# Shaping a helical minibinder against Smc

The starting design is an 87-residue minibinder whose two helices lie along a helical stretch of the chromosome partition protein Smc from Corallococcus. Its contacts run from a target phenylalanine-rich patch to a run of methionines and leucines.

Target sequence: MAKAMGGDLMIQMLQEFREMQEESKEQYARTQKALRVLRMKCRVVYRRTRVFADQVRAFSQEVDGFRDNMGEFATHVSALAKEVDGVKRVQTKMFGQMGRMLNHLADAQSTDRKRIDVLEERMDGPGEN

Starting binder: SSEKIEKFSEKYEENYEEWDEFYDRLDKFKKRFQELLDDFDNGDKDPEELKEEFEELKEEGKDLKEALEDLNKDNKDLFKEAKKLVQ

Predicted starting complex, target first:
């Protein structure tokens, strides 16, 4: 009776110990799985943050490139404006000279008509007496 | 002859008007470019609109350079005609 009860108690204690070991192993496994899931989630967030940062950097470089291209074109606009200023001075002088030539030609033409008129009157006038 | 002087006078006036139109076109071009720079700095426009306007301004700049060259050539030819009329 006592030995049999002692053996039953020993078996019961061994079964409880094994159950505790299994529970501990299961808790450890669940913890390790949770840590792996958390680590993967952190890697996903890190990767997406890096992709976004790279996209921002690429956009910033594109904006900087566009600004540089506009700056370069501004030098071409300045060069064109300077060239036009030089041509304007020459063009103004040429138009002034051409205008004076036109006035001289008009005056010479008017003078020639008056000279012809005077000559025609002299040809008619002497013949009449 | 009186006909040559009259035809030259018409060319002179036409050439003068073409230069006035060119100066106005250049002034508008410079204003458009300044507006593009302002729009870019203020962030008032979509980047795609800014790119399109810039491409249009580059094309207008080329057209203005060609127009200047053509006007300069015409002006030199007109001056030669004036010299022949005075001879």

All structures and binding outcomes here are computed, and none has been tested by experiment. Each design is compared with the running best, initially the starting binder.

## 1. Y16Q

Binder Tyr16, in the first helix, rests against target Phe95. What happens with glutamine there? The result is a large predicted loss, and the model cannot place the binder reliably. Glutamine may offer Phe95 a poorer surface, but there are no dependable contacts to check.

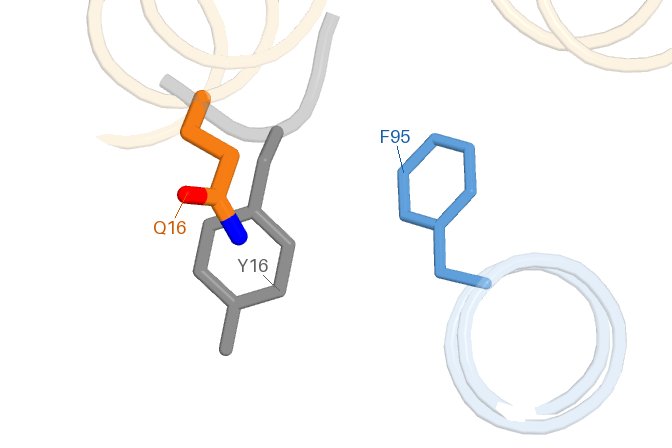
Y16Q beside target Phe95, with the old side chain gray, the new one orange and the target blue. Dashes in these pictures mark polar contacts in a single prediction; the text counts only contacts that most of the models share.

## 2. E10K

Binder Glu10 has no consistent partner on the target. Does reversing its charge matter? Predicted affinity is about the same. Lysine finds no partner either, which probably explains the indifference.

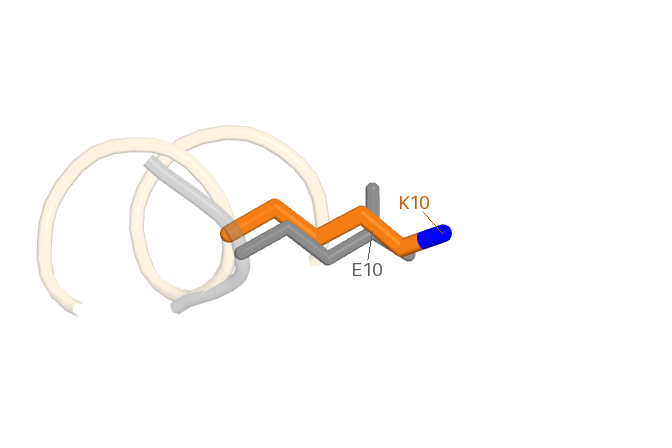
E10K, with no target residue near enough to draw.

## 3. K51R

In the second helix, binder Lys51 forms a salt bridge with target Glu62 and leans on Phe66. How does arginine compare? Predicted binding holds level. Arginine keeps both interactions, so either long, positive side chain seems to serve.

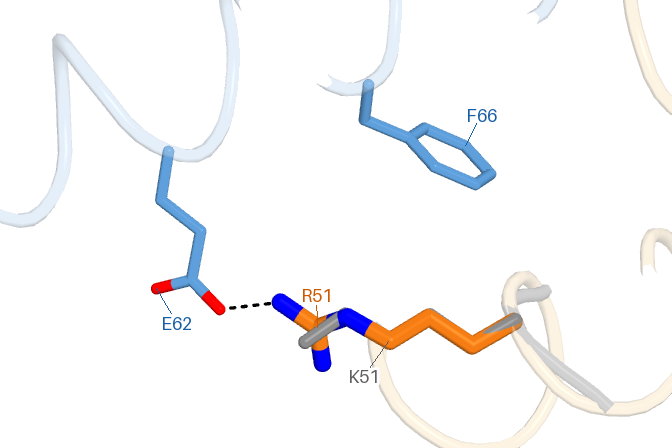
K51R with target Glu62 and Phe66.

## 4. F40N

Binder Phe40 covers target Val63, Phe66, Arg67 and Met70. What does asparagine do here? It is expected to hurt. Asn40 reaches only Met70, and the small polar group probably leaves this largely hydrophobic patch poorly covered.

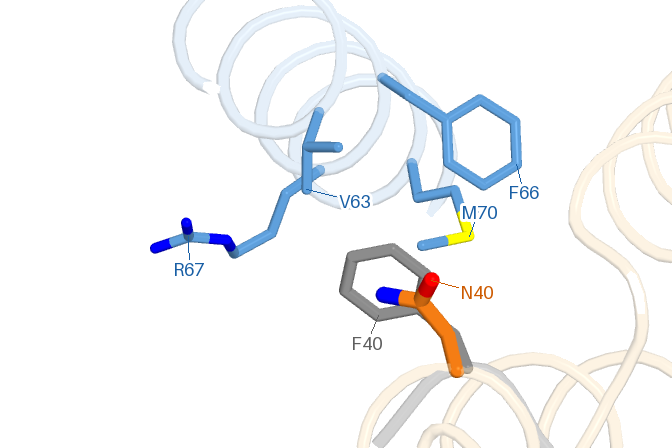
F40N with target Val63, Phe66, Arg67 and Met70.

## 5. N15W+F33Y+L57W

Binder Asn15 meets target Phe95, Phe33 lies against target Phe73, Ala74 and Val77, and binder Leu57 grazes Phe73. What follows when all three grow? Predicted affinity decreases sharply, and no trustworthy arrangement emerges. Crowding is plausible, but no single substitution can be blamed.

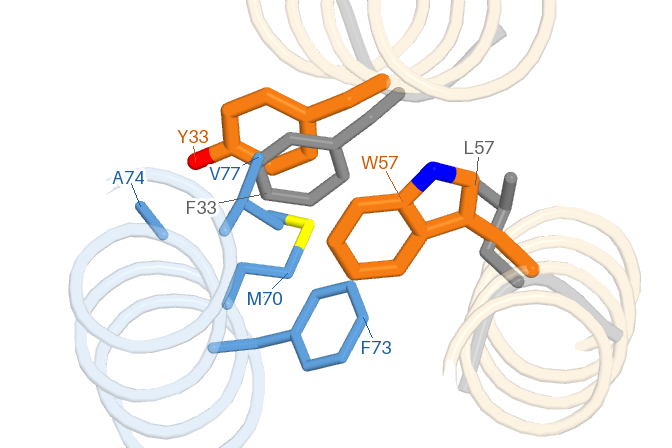
F33Y and L57W, overlaid on the earlier design's pose, with target Met70, Phe73, Ala74 and Val77.

## 6. N75S

Binder Asn75 brushes target Gln91, Met94, Phe95 and Met98. How does the smaller serine fare? It brings a predicted gain, and this design becomes the running best. Ser75 only skims Met94 and Phe95, so no new contact explains the result, though a shorter side chain may fit more easily.

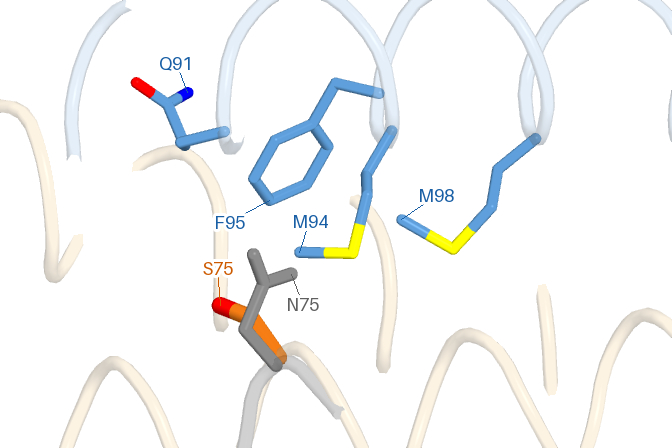
N75S with target Gln91, Met94, Phe95 and Met98.

## 7. G61H

Binder Gly61, in the second helix, makes only glancing contact with target Leu80. What does adding a ring do? The design is predicted to bind better, and His61 is carried forward with Ser75.

The histidine settles against target Phe73 and Leu80, and binder Leu64 now meets Leu80 too. The ring probably fills vacant space, and replacing flexible glycine may also steady the helix.

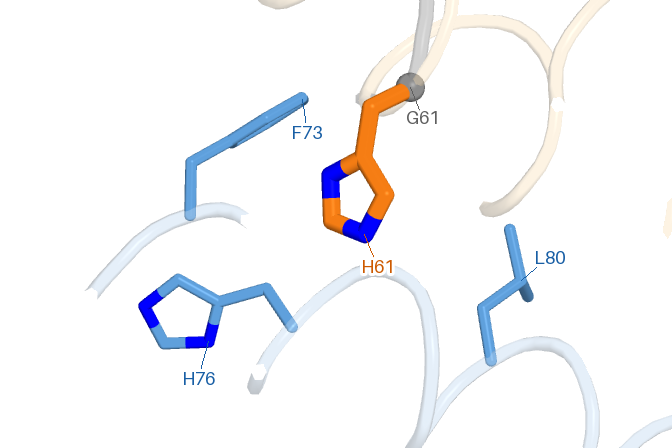
G61H with target Phe73, His76 and Leu80.

## 8. Y12F+F40L+F79Y

Binder Tyr12 hydrogen-bonds to the backbone of target Phe95 and contacts Phe95, Met98 and Gly99. Binder Phe40 covers the patch around target Val63, while binder Phe79 lies on target Met94, Gln97, Met98 and Met101. What do these modest chemical changes add up to? Predicted affinity is far lower.

Phe12 lacks the hydrogen bond and touches Met98 and Leu102, and Leu40 misses Val63. Tyr79 keeps its neighbors and adds a hydrogen bond to Gln97. The lost interactions may outweigh the new one, although their effects cannot be separated.

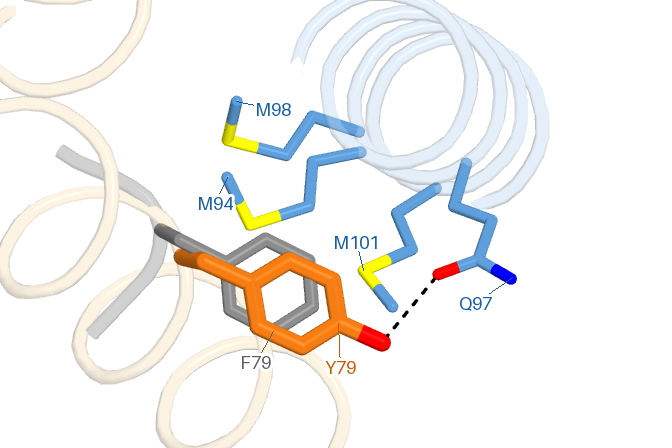
F79Y with target Met94, Gln97, Met98 and Met101.

## 9. Y16Q

Binder Tyr16 still rests on target Phe95. How does glutamine do now, alongside Ser75 and His61? Again the predicted loss is large. Gln16 does reach Phe95, but binder Tyr12 loses touch with target Gly99. A small local shift may contribute, yet the contacts hardly explain so steep a drop.

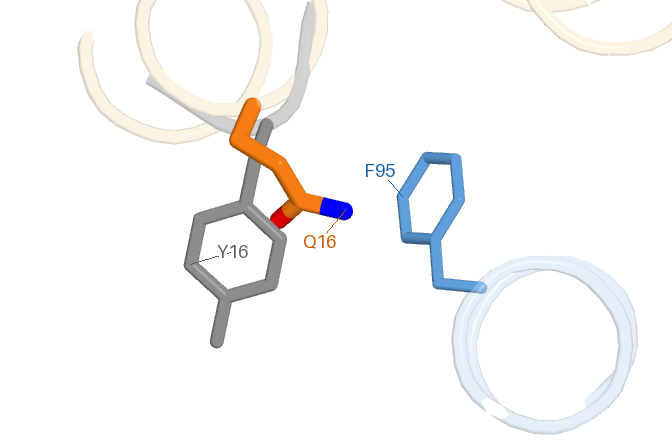
Y16Q next to target Phe95.

## 10. N15S+P47L+N72T

Binder Asn15 contacts target Phe95, binder Pro47 has no regular partner, and binder Asn72 grazes target Val87. What comes of changing them together? Predicted affinity increases, and all three substitutions join the running best.

Leu47 reaches target Phe59, Glu62 and Phe66, while Ser15 and Thr72 keep their predecessors' partners. Binder Lys51 now also leans on Glu62, binder Glu48 comes near that like charge, and binder Leu68 loses target Val84. The leucine's hydrophobic coverage is a plausible cause, but it is never tested alone.

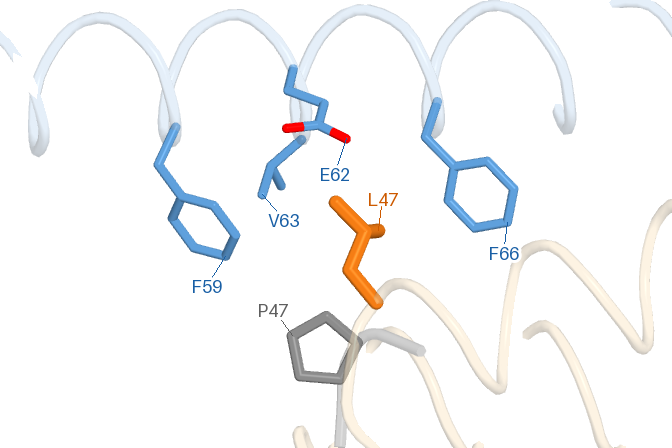
P47L with target Phe59, Glu62, Val63 and Phe66.

## 11. Y12A+Y16M+F79V

Binder Tyr12 and Tyr16 both meet target Phe95, and binder Phe79 spans target Met94 to Met101. What if all three rings go? The combination is predicted to bind worse.

Ala12 loses the backbone hydrogen bond and hardly reaches Phe95, Met16 keeps that contact, and Val79 retains only Met94 and Met98. Binder Ser2 also loses its hydrogen bond to target Gln109. New contacts from binder Leu68, Ser75 and Lys83 apparently fail to compensate.

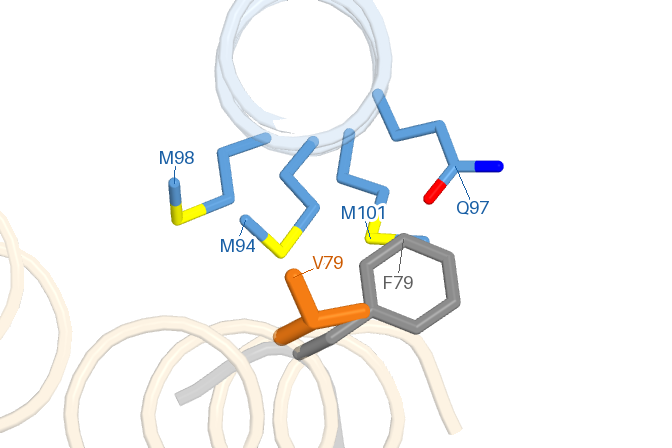
F79V with target Met94, Gln97, Met98 and Met101.

## 12. E48W

Binder Glu48 sits near target Glu62, and both are negative. What does an uncharged tryptophan change? Predicted affinity stays essentially where it was. Trp48 makes no lasting contact, and the repulsion it removes was probably weak.

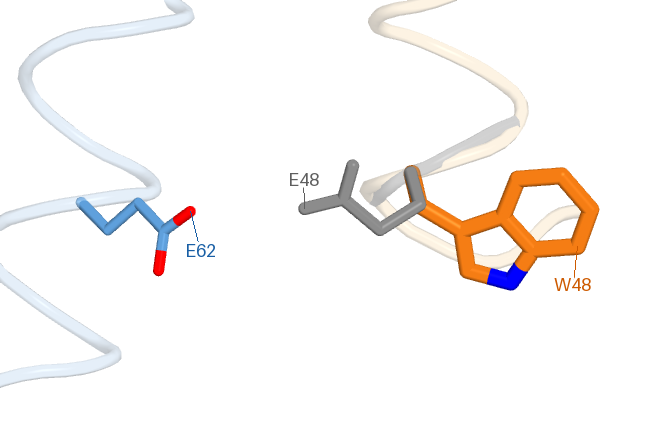
E48W with target Glu62.

## 13. S9F+K30I+F54Y

Binder Ser9 touches target Leu102, and binder Lys30 skims target Val77 and Ala81. Binder Phe54 sits among target Phe66, Asn69, Met70 and Phe73. How does this trio fare? There is no clear predicted change, and the running best stands.

Each position keeps its partners, Tyr54 adds a hydrogen bond to the Asn69 backbone, and binder Lys65 reaches target Leu80. These additions may be minor, or offset by other effects.

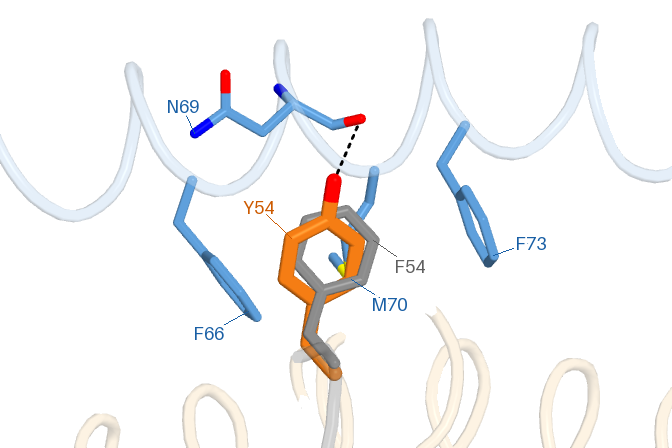
F54Y with target Phe66, Asn69, Met70 and Phe73.

## 14. I5F

Near the binder's N-terminus, Ile5 rests on target Leu105. Does a larger hydrophobic group make a difference? Predicted binding is much the same. Phe5 spreads across Leu102, Leu105, Ala106 and Gln109, so extra coverage at this edge seems to be worth little.

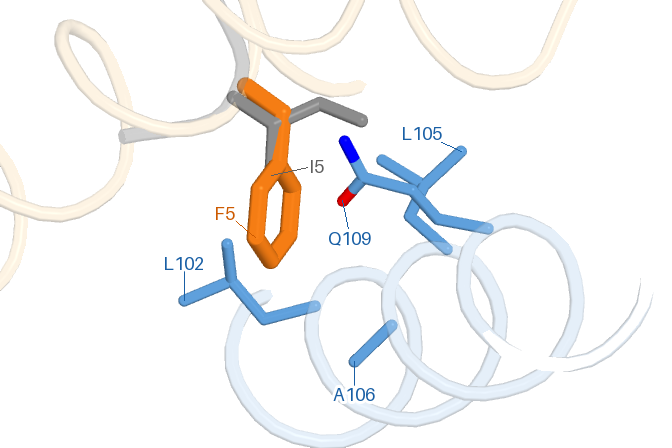
I5F with target Leu102, Leu105, Ala106 and Gln109.

## 15. F8T+Y16R+F79H

Binder Phe8 contacts target Met98 and Leu102, binder Tyr16 meets target Phe95, and binder Phe79 covers the methionines from Met94 to Met101. What happens when all become more polar? Predicted affinity is roughly unchanged, and the substitutions are not kept.

Thr8 retains Leu102, Arg16 retains Phe95, and His79 retains Met94 and Met98. Binder Ser75 takes over from Tyr23 in hydrogen-bonding to target Gln91, while binder Leu68 and Leu85 pick up target Val84 and Leu105. Position 16 therefore need not be aromatic in this setting. Perhaps arginine's long chain and flat tip mimic tyrosine better than glutamine does.

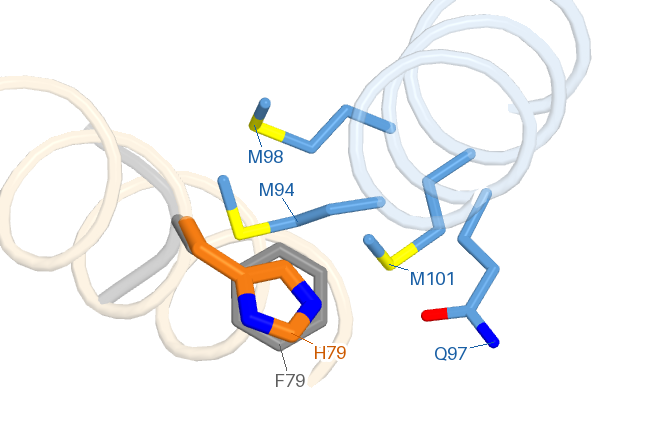
F79H with target Met94, Gln97, Met98 and Met101.

## 16. L26D

Binder Leu26 lies against target Leu80 and Val84. What does a negative charge do beside these hydrophobic residues? The prediction is about level. Asp26 keeps Val84, and binder Lys65 picks up Leu80. That may compensate, but the contacts do not fully explain the tolerance.

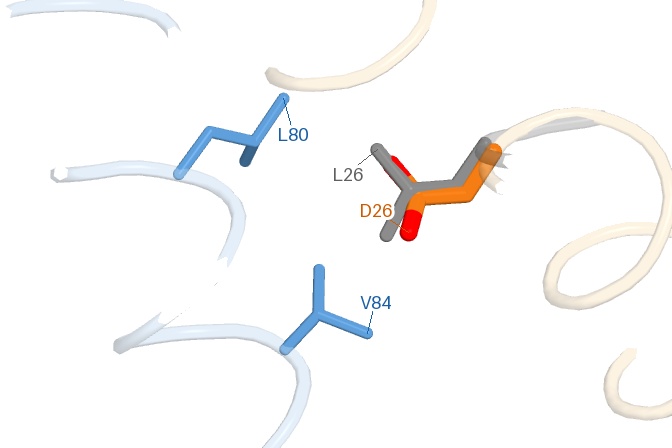
L26D with target Leu80 and Val84.

## What this target wants

The best overall is design 10, carrying N15S+P47L+G61H+N72T+N75S. It is predicted to bind far better than the start, with a confidently modelled interface.

Final binder: SSEKIEKFSEKYEESYEEWDEFYDRLDKFKKRFQELLDDFDNGDKDLEELKEEFEELKEEHKDLKEALEDLTKDSKDLFKEAKKLVQ

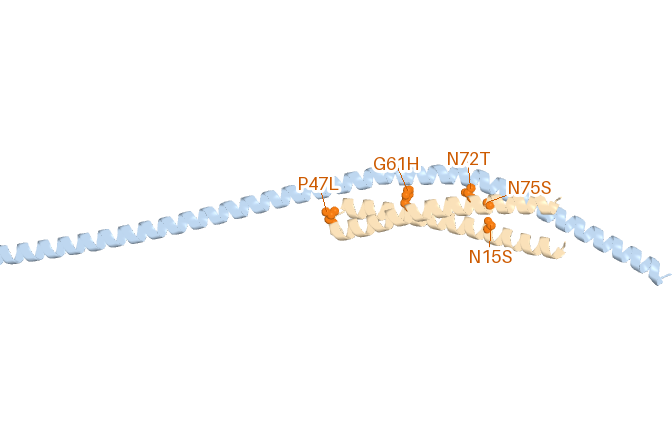
The final complex, with the target pale blue, the binder pale orange and side chains that differ from the start as orange spheres.

The predictions favor covering the target's hydrophobic stripe with well-fitted side chains. At one end, that means a large nonpolar residue such as Phe40 over target Val63, Phe66 and Met70, probably aided by Leu47 near target Phe59. Lysine or arginine at binder position 51 suits target Glu62. In the middle, His61 is preferred to glycine against target Phe73 and Leu80. Binder Trp19, Tyr23 and Phe29 also line the interface, but are never varied.

Around target Phe95, the predictions favor Tyr16 and a small Ser75. Tyr12, with its backbone hydrogen bond, looks worth keeping, since both designs lacking it have lower predicted affinity, although each carries other substitutions.

They argue against glutamine at 16, asparagine at 40, and enlarging positions 15, 33 and 57 together. Added bulk at positions 5 and 48 brings no clear predicted gain, so a broader contact or a removed like charge is not enough by itself.